Student: The target is small ribosomal subunit protein uS19 from Pelobacter propionicus: MARSIKKGPFIDEHLAKKVLAEGPNSKKIIKTWSRRSTITPDFIGLSFAVHNGRKFVPVYVTENMVGHKLGEFSPTRTFHGHAADRKSKAKR

The starting antibody Fv, numbered sequentially along each chain, is: VH: QVQLVQSGAEVKKPGASVKVSCKAFGYTFTGNDMHWVRQAPGQGLEWVGWILPSRGKTNYAQKFQGRVTMTRDTSISTAYMELSRLRSDDTAVYYCARTLEGTTALGIWGQGTMVTVSS VL: DIQMTQSPSSVSASVGDRVTIACRASESDILFLNWYQQRPGKAPQLLIYAVDNLESGVPSRFSGSGSGTDFTLTINSLQPEDFATYYCQQGTSSPSTFGGGTKLEIK

In silico complex, binder last:
């Protein structure tokens, strides 16, 4: 498999395949450790369980999350109740 | 402040259609999913479907497939739900609700629109 | 579709009591289990999202727990404003589904 120079955002290949196999009507939660992968438009409407080193954190992808990394929504620090709201508070 | 304001109550006869509007204020309308949930008098909550306002994509509960159409007009930050071939058991309050970012939880609700279907 | 079974359908309790409300899913791996409060004549309000995360502005006497198929909403030290109907909701898979509701009444 030829690996071209990746000039765009990084996406783990295994994750990209799972995402492309799903549609916005998917019933499946995609489990992943790929906190470093960038959210693309193909992610919109999909649900992920993103591992933060301790547990899987559920992440549902909306339009305004495109371009961010999955790990931004699965923080590694202990946090109660406000991680998504803190990020969305600036964008509301 | 973030809020959703819905169109007023409707009285319809069986066989007619109704179109409920939901205008969004205080956030980027295309940034979050919009859901529709109904509640018949004295009954629980029933999910109707959602629309992705940025892309116009929809997902409907099977019960409503073929009778419901969800649309939006991004220029006026407004979502719509149209339900056709109304029956008396479609009598309900219809809510629009927006998700919290990064979740599927419905954090912002419209005030509800009562749709009464009677002959 | 994922069925959500909520119990009890109603409960009578006094101010100051501790109440638990159960929600069972017909399938496992429910990560987006949400809880709502609805007062008579009002739209539902989000209390808890993703099992155990308290929504902003919700009093700390509310808590959520559970995993797999079994989930619980707990209200410690009931207040007069807590007498309402409570719904669980799974948002993990489409279509999203709600439990049948639990009406909490003053004893």

All structures and binding changes here are computed predictions, not observations.

The first variant combines VL L31M, T92N and S94P. VL Leu31 rests on target Ile29 and Pro58, VL Thr92 on target Ile29, and VL Ser94 grazes target Lys27. Is it predicted to bind more poorly, as my colleague thinks?

Tutor: No, it is predicted to bind more strongly and becomes the running best. The pose shifts, and VL Met31 keeps leucine's partners while adding target Ala49 and Phe56. VL Asn92 and Pro94 make only faint contact. Flexible methionine may cover this hydrophobic patch better, though no replacement is isolated.

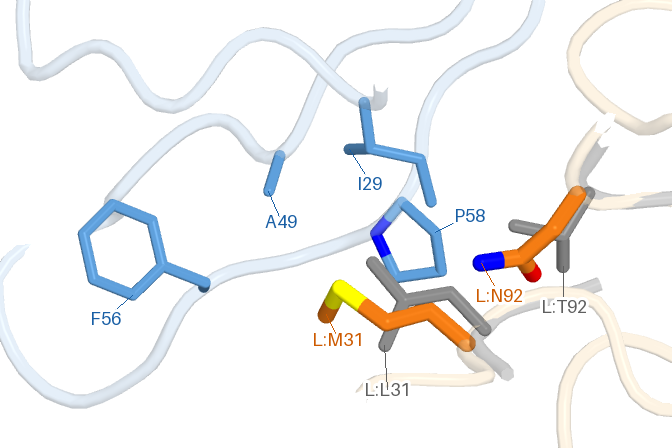
VL L31M and T92N near target Ile29, Ala49, Phe56 and Pro58, with old side chains gray, new ones orange and target residues blue. Here and below, any dashes link polar atoms that lie close in one sampled model; only those that persist from model to model count as bonds in the text.

Student: Evaluate VH L52F with VL N92D and S93D. VH Leu52 grazes target Ile44 and Tyr60, VL Asn92 grazes target Ile29 and Ser47, and VL Ser93 lies against target Lys27.

Tutor: Predicted affinity decreases. VH Phe52 settles on target Ile44, but the binder shifts and VH Ser54 stops packing against target Glu63. Neither aspartate gains a salt bridge, so added bulk or uncompensated charge could be responsible.

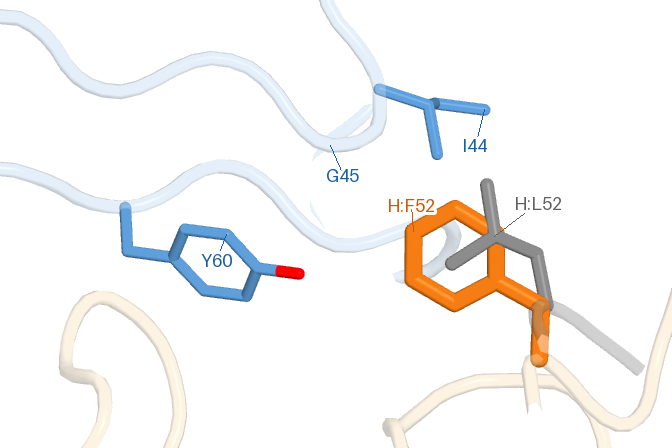
VH L52F with target Ile44, Gly45 and Tyr60.

Student: Tag VH L52Y with VL Y49I and S93D as better, worse or tie. The framework residue VL Tyr49 contacts target Phe79 and hydrogen-bonds to the backbone of target Gly81.

Tutor: Much worse, by prediction. VH Tyr52 hydrogen-bonds to target Glu63, but VL Ile49 has no stable contact, and the shifted pose loses some packing on target Tyr60 and Phe56. Removing one ring and introducing another may both disturb the fit.

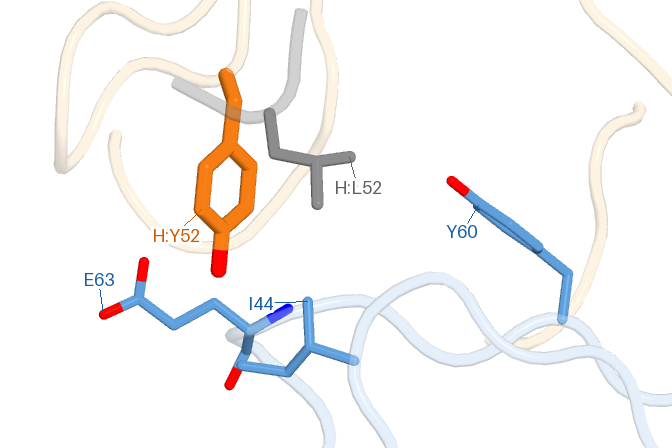
VH L52Y with target Ile44, Tyr60 and Glu63.

Student: What would you expect from VH R55I with VL S93G and P94Q? VH Arg55 brushes target Pro41 and Ile44, while VL Ser93 and, more lightly, Pro94 touch target Lys27.

Tutor: Expect weaker binding. VH Ile55 finds no steady partner, and VL Gly93 and Gln94 only skim target Lys27. Losing the serine side chain plausibly removes useful packing.

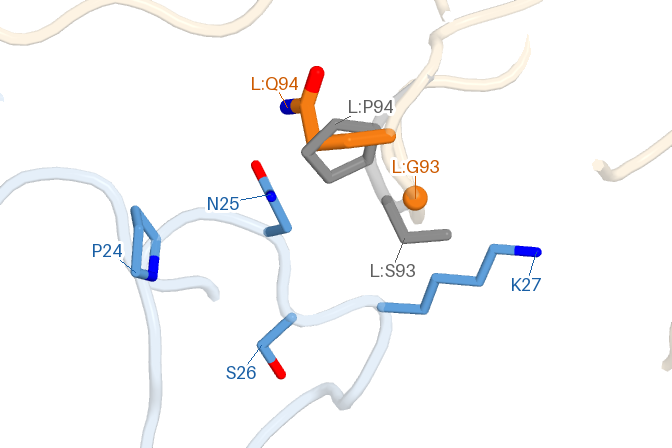
VL P94Q and S93G with target Pro24, Asn25, Ser26 and Lys27.

Student: VH Glu101 contacts target Asn64, Ala84 and Asp85, bonding to that aspartate's backbone despite their like charges. Would VH E101L with VL N92D weaken predicted binding, as my colleague suspects?

Tutor: Yes, modelled binding is weaker. In a shifted pose, VH Leu101 meets target Met65 and Phe73, a reasonable hydrophobic match. VL Asp92 presses a charge against nonpolar target Ile29, which may be the cost.

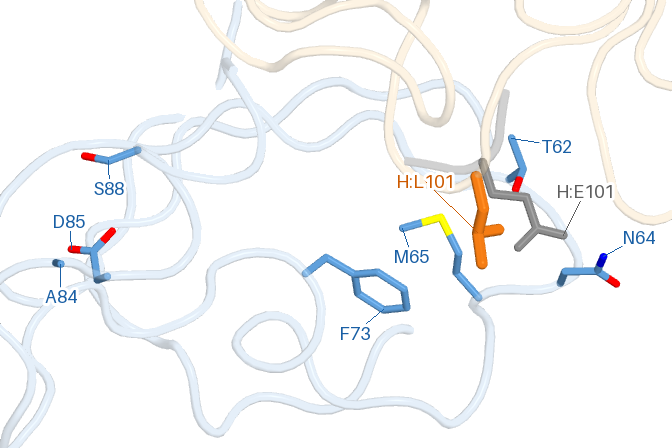
VH E101L with target Asn64, Met65, Phe73, Ala84 and Asp85.

Student: Evaluate VH R55W with VL D29M. The arginine lightly touches target Pro41 and Ile44, and the aspartate grazes target Ile29.

Tutor: Predicted affinity falls sharply. The binder cannot be placed reliably on the target, so there are no contacts to explain why.

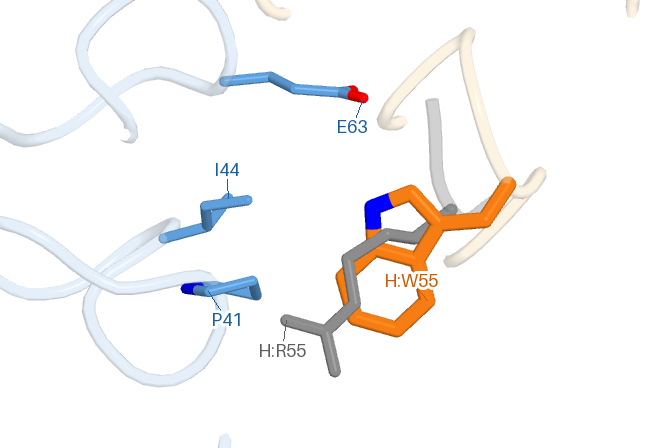
VH R55W with target Pro41, Ile44 and Glu63.

Student: Better, worse or tie for VH N32Y and T103N? VH Asn32 skims target Thr62 and Asn64, and VH Thr103 skims target Tyr60.

Tutor: Better in the prediction, so both join the running best. VH Tyr32 packs against and hydrogen-bonds to target Asn64, while VH Gly31 trades a backbone bond to target Thr62 for one to Glu63. VH Asn103 stays peripheral, so tyrosine's reach is the likelier, though unproven, explanation.

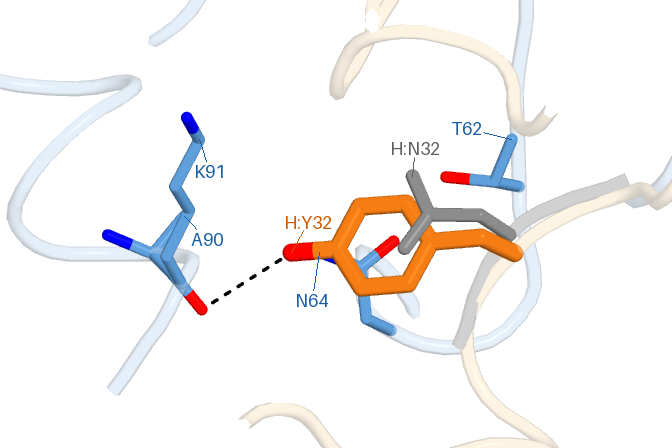
VH N32Y with target Thr62, Asn64, Ala90 and Lys91.

Student: What should I expect from VH G31T and E101Y with VL P94E? VH Gly31 bonds backbone to backbone with target Glu63 and Asn64. VH Glu101 now bonds to target Asn64 and lies on Met65 and Phe73, and VL Pro94 grazes target Lys27.

Tutor: Expect far weaker binding. VH Tyr101 covers the same patch, but the pose moves, VH Thr31 loses the backbone pairing, and VH Tyr32 lets go of target Asn64. A branched side chain may not fit where glycine approaches so closely.

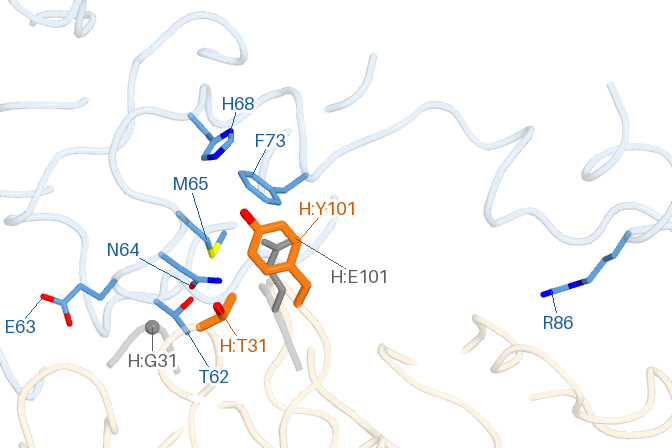
VH E101Y and G31T with target Glu63, Asn64, Met65 and Phe73.

Student: My colleague thinks VH Y32N with D33E is predicted to bind more poorly. VH Tyr32 holds target Asn64, and VH Asp33 packs and hydrogen-bonds with target Tyr60. Your opinion?

Tutor: Yes, predicted binding is far poorer. VH Asn32 scarcely reaches target Asn64, and VH Gly31 loses its bond to target Glu63. VH Glu33 keeps aspartate's contacts, so the tyrosine is the visible loss, though glutamate's extra length could also hurt.

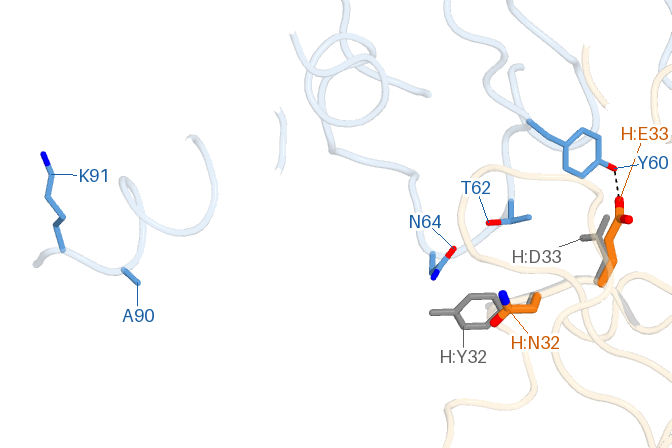
VH D33E and Y32N with target Tyr60, Thr62 and Asn64.

Student: Evaluate VH L52I, T99N and E101L. VH Leu52 brushes target Ile44 and Tyr60, VH Thr99 brushes target Thr62, and VH Glu101 engages target Asn64, Met65 and Phe73.

Tutor: Computed affinity increases, and all three carry forward. VH Ile52 nestles against target Ile44, VH Leu101 covers target Met65 and Phe73, and VH Asn99 remains marginal. Better hydrophobic matching may outweigh the lost side-chain bonds to target Asn64. Since E101L lost earlier alongside VL N92D, its context seems to matter.

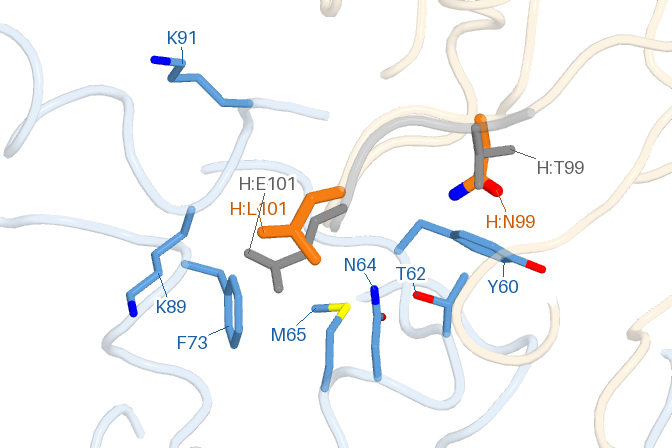
VH E101L and T99N with target Tyr60, Thr62, Asn64, Met65 and Phe73.

Student: How would you tag VH Y32N, I52N and L101E? The current residues sit against target Asn64, Ile44, and the Met65 and Phe73 pair, respectively.

Tutor: Worse, as modelled. VH Asn32 bonds to target Thr62 and VH Glu101 to target Asn64, but packing fades at target Asn64, Ile44 and Met65. Polar bonds apparently do not repay that loss.

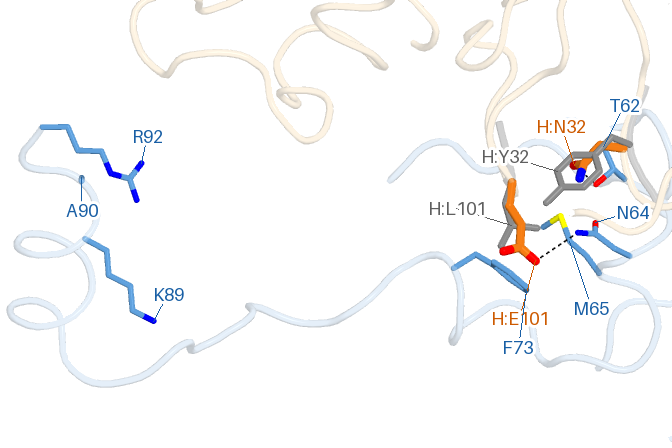
VH L101E and Y32N with target Thr62, Asn64, Met65 and Phe73.

Student: What would VH I52L with VL A50Y do? VH Ile52 leans on target Ile44, and VL Ala50 just reaches target Pro58.

Tutor: Expect weaker binding. VL Tyr50 gains packing on target Pro58, but VH Leu52 loosens from target Ile44. Isoleucine's branching may fit better there, although the tyrosine could carry its own penalty.

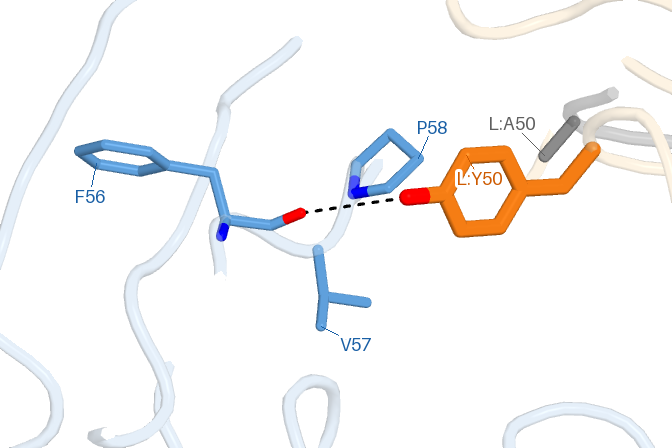
VL A50Y with target Phe56, Val57 and Pro58.

Student: Is VH Y32P and G102R with VL F32W predicted to bind more poorly, as my colleague thinks? VH Tyr32 contacts target Asn64, VH Gly102 pairs with the backbone of target Tyr60, and VL Phe32 spans target Ile29, Ser47 and Pro58 through Tyr60.

Tutor: Yes, far more poorly in the prediction. VH Arg102 keeps the pairing and reaches target Met65 and Phe73, while VL Trp32 bonds to target Ser47 but leaves Ile29. The pose shifts, and VH Gly31 loses its backbone bonds, perhaps because the neighboring proline distorts the loop.

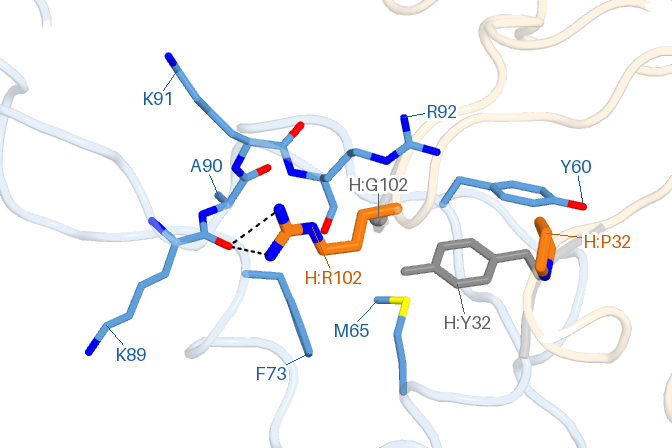
VH G102R and Y32P with target Tyr60, Met65 and Phe73.

Student: Evaluate VH R55I and K57T. VH Arg55 now forms a salt bridge with target Glu63, and VH Lys57 hydrogen-bonds to target Asn25.

Tutor: There is no discernible effect on predicted affinity, so the running best stays. Both new side chains rest on target Pro24, and VH Thr58 and Asn59 engage target Asn25, possibly offsetting the lost polar contacts.

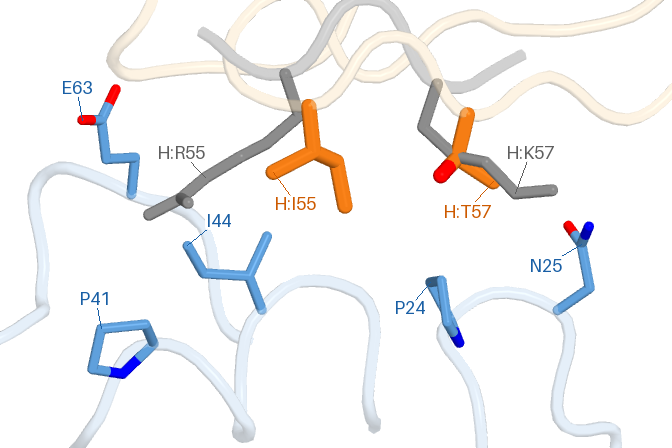
VH R55I and K57T with target Pro24, Asn25 and Glu63.

Student: Tag VH G31D and N59T with VL N53S. The VH Gly31 backbone bonds to target Thr62 and Asn64, VH Asn59 grazes target Asn25, and VL Asn53 has no stable partner.

Tutor: Worse, by prediction. VH Asp31 touches target Asn64 but loses the backbone bonds to it, and VH Ile52 slips from target Ile44. The other replacements make no lasting contact. Again, a side chain at VH position 31 may obstruct close approach.

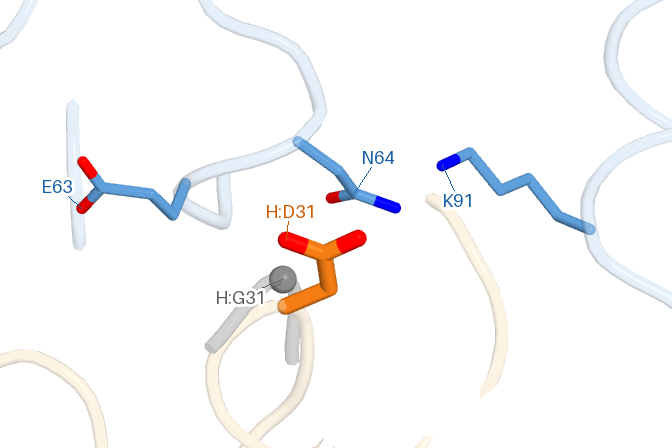
VH G31D with target Glu63, Asn64 and Lys91.

Student: Which design is best overall?

Tutor: The one carrying VH N32Y, L52I, T99N, E101L and T103N with VL L31M, T92N and S94P. It is predicted to bind far better than the start, with a confidently modelled interface: VH: QVQLVQSGAEVKKPGASVKVSCKAFGYTFTGYDMHWVRQAPGQGLEWVGWIIPSRGKTNYAQKFQGRVTMTRDTSISTAYMELSRLRSDDTAVYYCARNLLGNTALGIWGQGTMVTVSS VL: DIQMTQSPSSVSASVGDRVTIACRASESDIMFLNWYQQRPGKAPQLLIYAVDNLESGVPSRFSGSGSGTDFTLTINSLQPEDFATYYCQQGNSPPSTFGGGTKLEIK

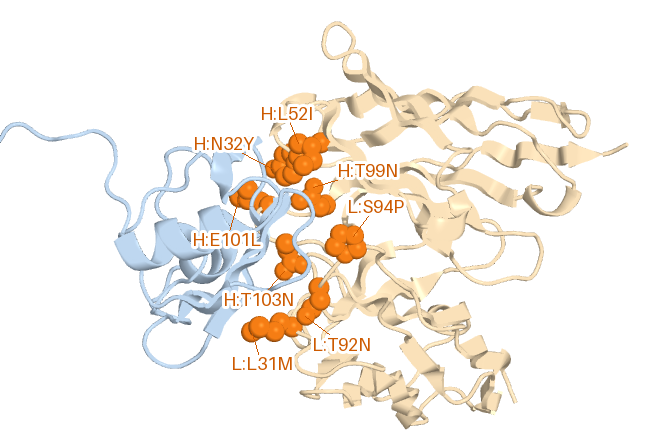
The final complex, with the target pale blue, the binder pale orange and side chains that differ from the start as orange spheres.

Student: What does this target want from a binder?

Tutor: The predictions favor hydrophobic cover for its strands and nearby patches: VL Met31 and Phe32 around target Ile29 and Pro58, VH Ile52 on target Ile44, and VH Leu101 on target Met65 and Phe73. They also favor aromatic VH Tyr32 against target Asn64, with VH Gly31 supplying backbone bonds beside it. VH Asp33, Gly102 and Thr104 hold target Tyr60, and small polar VL Ser93 meets target Lys27. VH positions 55 and 57 can trade charge for packing.

They disfavor variants with side chains at VH 31, proline at VH 32, aromatics at VH 52 or 55, or aspartate at VL 92 or 93. Because replacements always came in groups, each preference remains an inference.